Recognition of a SPOR domain-containing protein by a nanobody

A phenylalanine at the end of a helix is the landmark of this site on a SPOR domain-containing protein from a termite gut metagenome. Around it lie a leucine-rich loop and a second helix bearing both nonpolar and charged side chains. All structures and binding effects described here are computed, and none has been tested by experiment.

Target sequence: MLGTRHTGDEVKILKISGYRVQLYAGNNSREAHNYVTTLASKVKELFPDTEVYTFFTPPRWICQAGDFSTIEEAEAMLHQLKSFLLLKDMFIVKEQINVRL

Starting nanobody: QVQLVESGGGLVQTGDSLRLSCAASGRINENFPMGWFRQAPGKERELVAAINYDGSRIYYADFAKGRFTISRDNAKNMLYLRMSSLKPEDTAVYYCAAVSVTIDDSGLDLDIYWGQGTQVTVSS

The two are predicted to dock like this:
């Protein structure tokens, strides 16, 4: 998967295939949307250096953490998250990730 | 509600050992994993170590492995961090934290409790 580069900026972001940790997949409801928003805020409070993403992939609200080039990095983040979060079904997913150059 | 109070910080020399304590008040149960975070000047807060309620699952950051030991005493509602072989780069405010993040029962609570922090300064 080829990455995408933003030209003209001092900060460049490359979009490539990689890994994230999926924290939550809810239903198509206002409550699930509020949950991913609150969860993202709380995860960022615990891990300020980790990007946290929320998005809607019908019919689910999704929350994911991190942008990892390797599975080993994703596993390390999964281990940290499991140390504090009592969420069911956290797992590593393949995603198009953002890599800051 | 949970209140956390850290103690045991101070000024020490490179190579010294130090034990941090965190007294927890309020109701603590299996939904309250605990941990130590630190924040050095100009940096974001980072996880040092974490421990679940019965001590069966423990996490250490790479910089802490082999030097730091997390433990808890649930009878006394205490969390500890024993730090050895301290280095100047360990200089930071150390925070005790307790976390409850539950989204699948009628108790839909996302709570993070922080202490006020205790300063650890390691001189050359």
């Amino acid at each position: 998967m080829l990455g995408t580069r933003h030209t003209g900026d001092e900060v460049k972001i490359l979009k490539i295939s990689g890994y994230r940790v999926q924290l939550y997949a809810g239903n198509n409801s206002r409550e699930a949307h509020n949950y991913v928003t609150t969860l993202a805020s709380k995860v960022k409070e615990l891990f300020p250096d980790t990007e946290v993403y929320t998005f809607f992939t019908p019919p689910r609200w999704i929350c994911q953490a991190g942008d990892f080039s390797t599975i080993e990095e994703a596993e390390a983040m999964l281990h940290q998250l499991k140390s504090f979060l009592l969420l069911k079904d956290m797992f590593i997913v393949k995603e198009q990730i953002n890599v800051r150059l | 509600q949970v209140q956390l109070v850290e103690s045991g910080g101070g000024l020490v020399q490179t190579g010294d050992s130090l034990r941090l304590s965190c007294a927890a008040s309020g109701r603590i149960n299996e939904n309250f994993p605990m941990g130590w975070f630190r924040q050095a000047p100009g940096k974001e807060r980072e996880l040092v170590a974490a421990i679940n309620y019965d001590g069966s699952r423990i996490y250490y950051a790479d910089f802490a492995k082999g030097r730091f030991t997390i433990s808890r005493d649930n009878a006394k509602n205490m969390l500890y961090l024993r730090m050895s072989s301290l280095k100047p780069e360990d200089t930071a405010v150390y925070y005790c934290a307790a976390v409850s993040v539950t989204i699948d029962d009628s108790g839909l609570d996302l709570d993070i409790y922080w202490g006020q922090g205790t300063q650890v300064t390691v001189s050359s």

Residues are numbered sequentially along each chain, without an antibody scheme. Initially, binder P33, F37, L47, A50 and V99 surround target F84, while CDR3 extends across target Y35, K42 and L46. Each step alters the best binder so far, called the parent, and is compared with it.

1. L110E, in CDR3, is predicted to bind far worse. The leucine rests against target K42, whereas the variant cannot be placed reliably. Although glutamate could pair with lysine's charged tip, the result suggests that nonpolar contact along its hydrocarbon stem matters more.

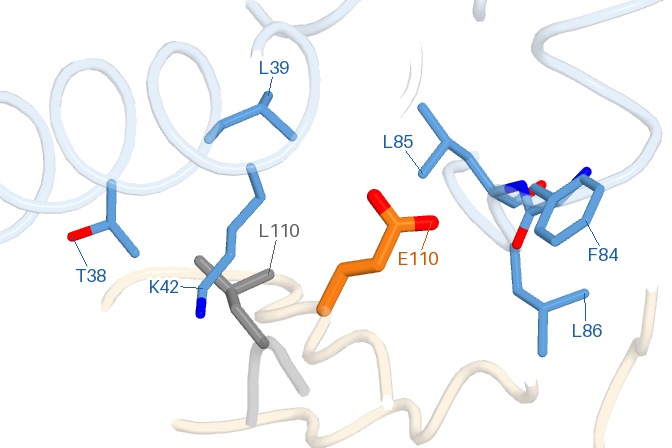
L110E overlaid on the parent's pose near target L39, K42 and L85, with the old side chain gray, the new one orange and target residues blue. In every panel, a dashed line is a polar contact in that particular model; a bond that most other predictions lack is treated as absent in the text.

2. L108E, also in CDR3, is predicted to be neutral. The leucine touches target Y35 and the glutamate finds no lasting partner, so this contact appears dispensable. The parent is retained.

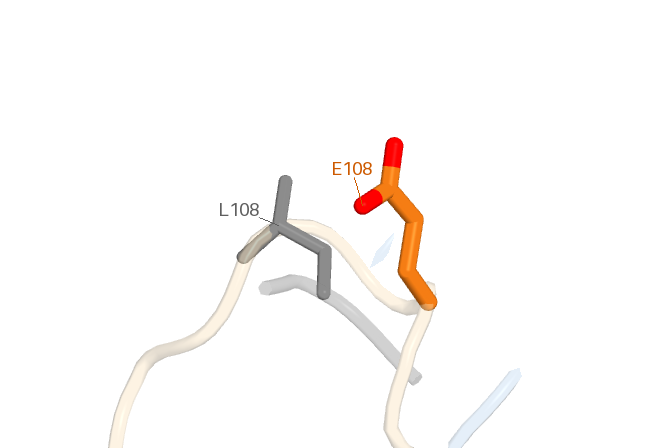
L108E, with the parent overlaid on the new pose and no target residue near enough to draw.

3. P33D+L108P is predicted to be strongly deleterious. In CDR1, aspartate still meets target F84, while the new CDR3 proline only grazes target Y35. A carboxylate beside an aromatic face or a constrained CDR3 backbone could each be responsible.

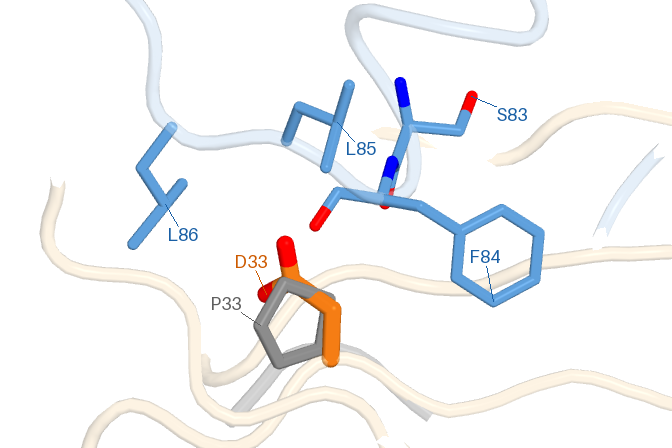
P33D beside target S83, F84, L85 and L86.

4. I103L+I112T is predicted to impair binding severely, and no dependable complex emerges. In the parent, I103 contacts target Y24, Y35 and L87, and I112 lies across target K42, E45 and L46. Both CDR3 patches change together, so neither can be singled out.

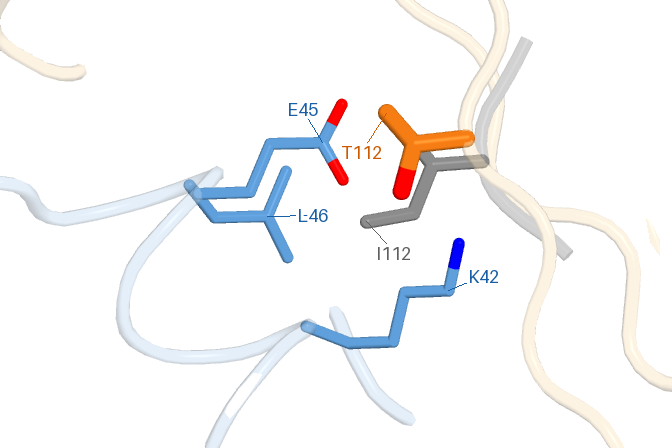
I112T beside target K42, E45 and L46.

5. For P33D+L110P, the predicted effect is strongly negative. The original residues touch target F84 and K42, respectively, but the variant's placement is uncertain. Burying a charge and forcing proline into CDR3 are both plausible costs.

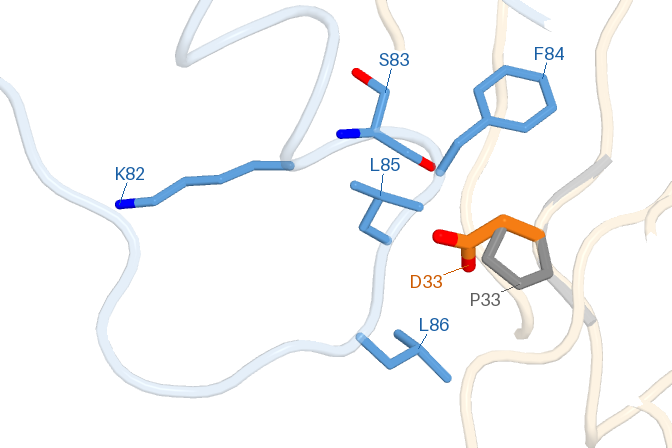
P33D overlaid on the parent's pose near target S83, F84 and L86.

6. V99F, in CDR3, is predicted to bind much worse, with no reliable binding geometry. Valine fits against target L46 and F84, and a phenyl ring, though also hydrophobic, probably exceeds the space available.

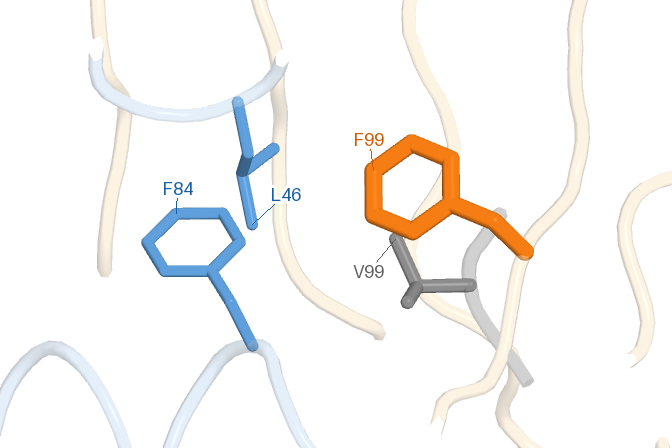
V99F near target L46 and F84.

7. P33W is predicted to impair binding. Tryptophan keeps proline's contact with target F84, reaches target S83 and hydrogen-bonds to its backbone; binder Y59 also gains a hydrogen bond to target Q80. These added contacts do not explain the decline.

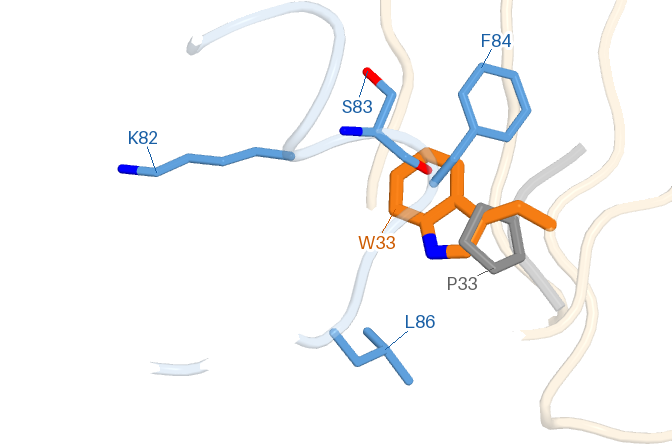
P33W beside target S83, F84 and L86.

8. P33R is predicted to improve binding and enters the parent. Where proline meets only target F84, arginine also lies against target S83 and L86 and hydrogen-bonds to the S83 backbone. Tryptophan bonds to that backbone too, so the advantage may lie in a slender, flexible chain that follows the surface while presenting its donor.

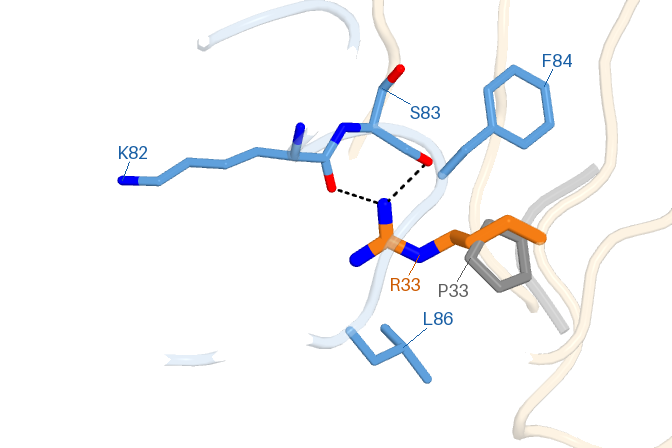
P33R beside target S83, F84 and L86.

9. G35T, in CDR1, is predicted to be strongly deleterious. Threonine turns a marginal contact with target F84 into a full one, and binder Y59 gains a hydrogen bond to target Q80. Glycine's value may be the room it leaves for the target's ring.

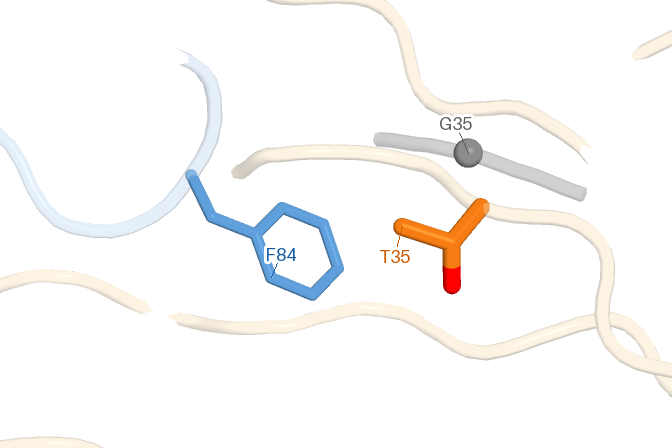
G35T beside target F84.

10. With R33N+V99Q, the nanobody is predicted to bind far worse and has no well-defined pose. Asparagine may be too short to reproduce arginine's bond to target S83, while glutamine brings a polar amide to where valine meets target F84. Their separate costs are unresolved.

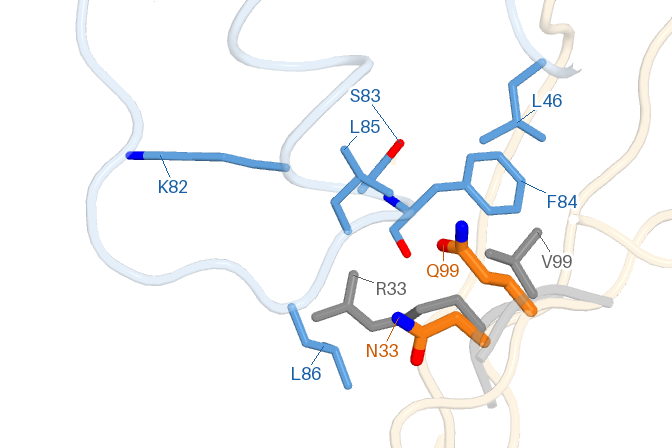
R33N+V99Q overlaid on the parent's pose near target L46, S83, F84 and L86.

11. N31D, in CDR1, is predicted to leave binding essentially unchanged and is not adopted. Asparagine only brushes target L86 and aspartate makes no persistent contact, consistent with a peripheral position.

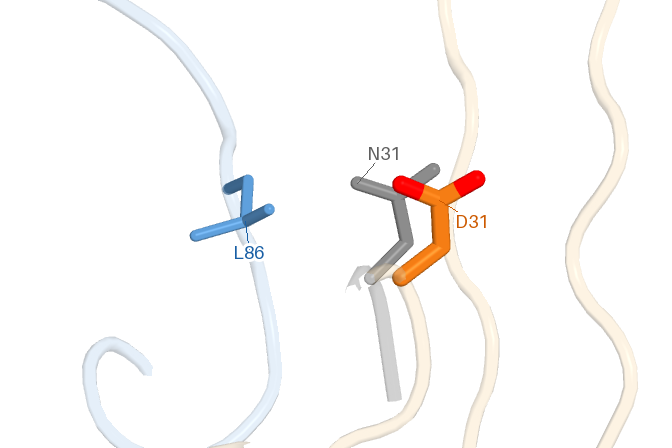
N31D near target L86.

12. The predicted effect of I112F is strongly negative. Phenylalanine keeps the contacts with target K42, E45 and L46 and adds L85, and the binder's L47 backbone gains a hydrogen bond to target Q80. However, binder E44, L47 and A50 lose contact with target P48, F47 and F84, respectively. The larger ring seems to shift the rest of the interface.

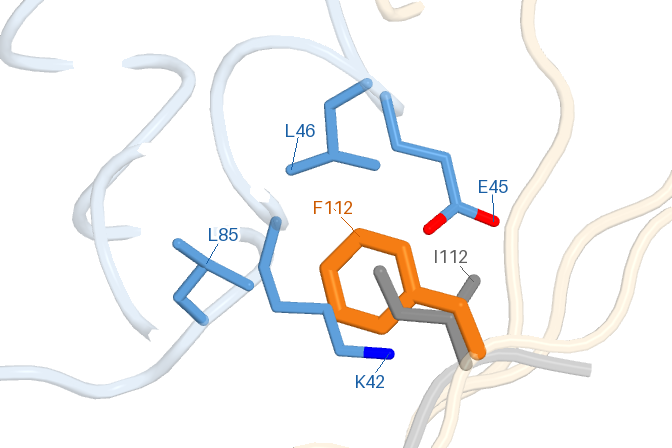
I112F beside target K42, E45, L46 and L85.

13. Y59D+I103P is predicted to be neutral, leaving the parent in place. In CDR2, aspartate retains tyrosine's contact with target Q80 but loses H79, and proline gives up isoleucine's contacts with target Y35 and L87. These contacts appear to contribute little, unless the substitutions offset each other.

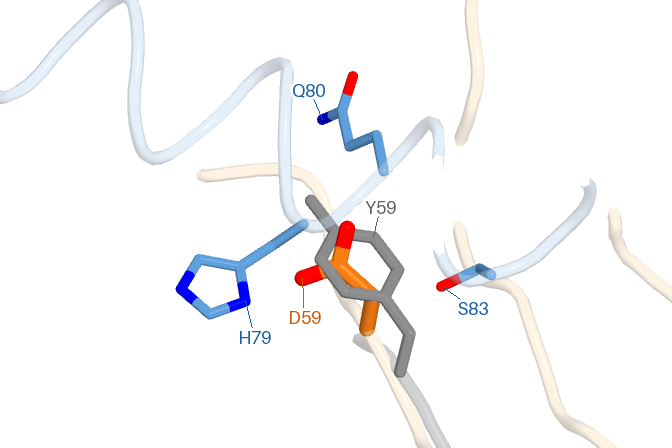
Y59D near target H79, Q80 and S83.

14. G35S+V99G is predicted to impair binding greatly, and the complex cannot be modeled with confidence. Both positions border target F84 in the parent. Serine may crowd the ring, while glycine removes valine's nonpolar support; either or both could matter.

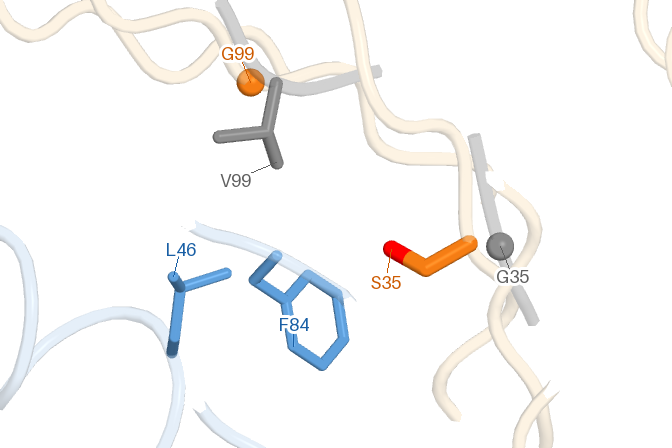
G35S+V99G near target L46 and F84.

15. I103V+L110F is predicted to be beneficial, and both substitutions join R33 in the parent. Valine keeps contact with target Y35 but loses L87. Phenylalanine extends leucine's contact with target K42 to L39, L46 and L85, and its backbone hydrogen-bonds to K42. Filling this hydrophobic patch is a plausible explanation, although neither substitution is examined alone.

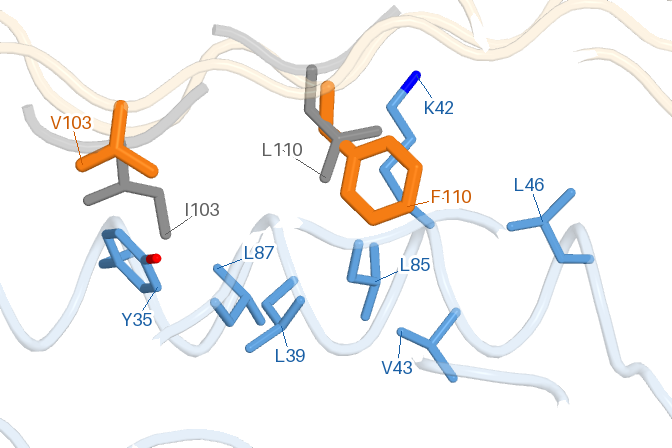
I103V+L110F among target Y35, L39, K42, L46, L85 and L87.

16. V101I, in CDR3, is predicted to bind better and is carried forward. Valine only skims target F84 and L85, whereas isoleucine settles against target K42 and L85 and forms a main-chain hydrogen bond with the backbone of target L86. Binder T102 now touches and hydrogen-bonds to that residue too, and binder V103 reaches target Y24. Binder L108 loses target T38 and L39, and binder F110 loses target L46, suggesting that CDR3 trades some helix contact for a closer fit to the loop.

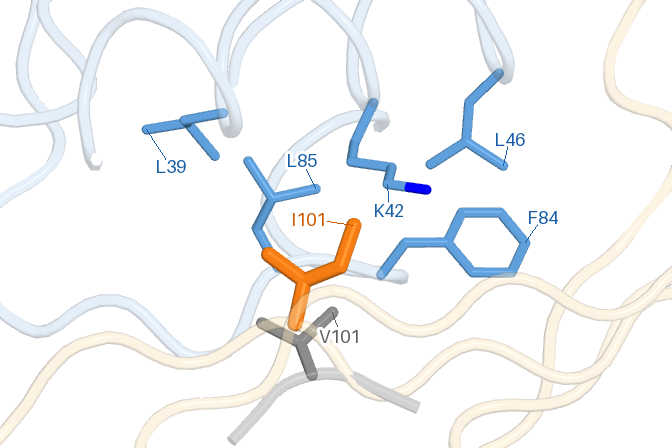
V101I among target K42, L46, F84 and L85.

17. I112T, this time alone, is predicted to bind far worse. Threonine retains contact with target E45 but loses K42 and L46. Binder T102 also loses its bond to target L86, while binder V103 and F110 part from target Y24 and Y35, respectively. Isoleucine's nonpolar bulk probably helps seat much of CDR3, which may also bear on step 4.

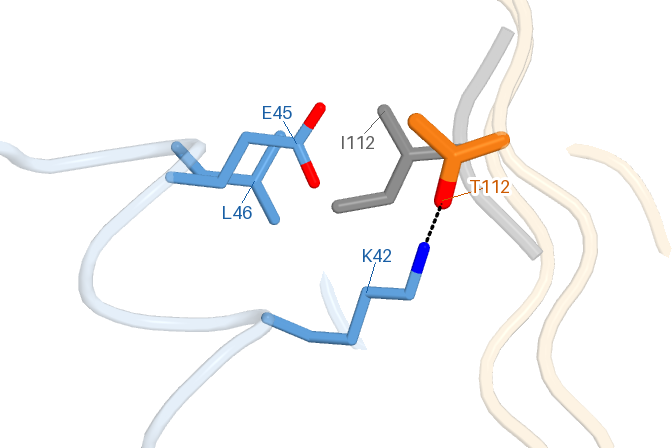
I112T beside target K42, E45 and L46.

18. D104Y, in CDR3, is predicted to be deleterious. Aspartate lies against target K88, but tyrosine has no stable partner. Binder I101 and T102 lose their hydrogen bonds to target L86, while the helix contacts given up in step 16 return. Attraction between aspartate and lysine may help hold CDR3 along the target loop.

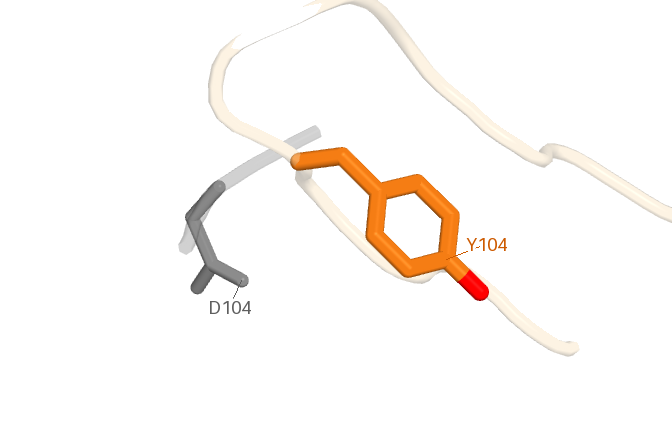
D104Y, with the parent overlaid on the new pose and no target residue near enough to draw.

The best design is that of step 16, P33R+V101I+I103V+L110F. It is predicted to bind far better than the starting nanobody, and its interface is modeled with confidence.

Final nanobody: QVQLVESGGGLVQTGDSLRLSCAASGRINENFRMGWFRQAPGKERELVAAINYDGSRIYYADFAKGRFTISRDNAKNMLYLRMSSLKPEDTAVYYCAAVSITVDDSGLDFDIYWGQGTQVTVSS

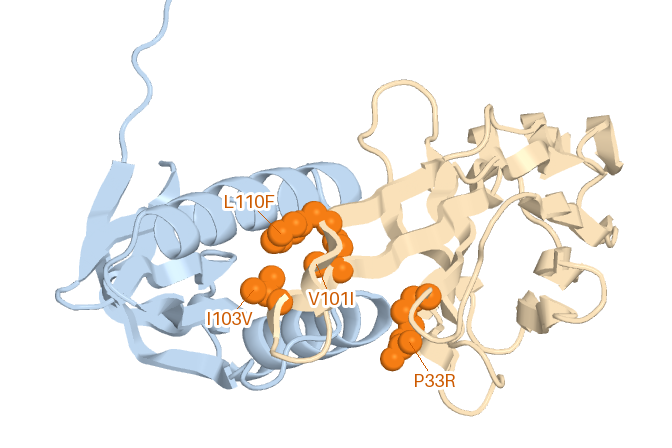
The final complex, with the target pale blue, the binder pale orange and the side chains that differ from the start as orange spheres.

For this target, the predictions favor a closely fitted nonpolar pocket around F84, built from binder F37, L47, A50 and V99, with G35 leaving room. At its rim they favor a long, flexible arginine at binder position 33. Across the target helix bearing K42 and L46, they favor isoleucine at binder 112, flanked by W114 and F110, the latter assessed only together with V103. Along the target loop from L85 to K88, they favor isoleucine at binder 101, hydrogen bonds to the target's L86 backbone and aspartate at binder 104. Binder positions 31 and 108, and possibly 59 and 103, appear more tolerant.

The predictions disfavor added bulk at binder 35, 99 and 112, threonine at 112, glutamate at 110, tryptophan at 33 and tyrosine at 104. Extra contacts alone are a poor guide: the favored side chains match the shape and chemistry of the space they occupy.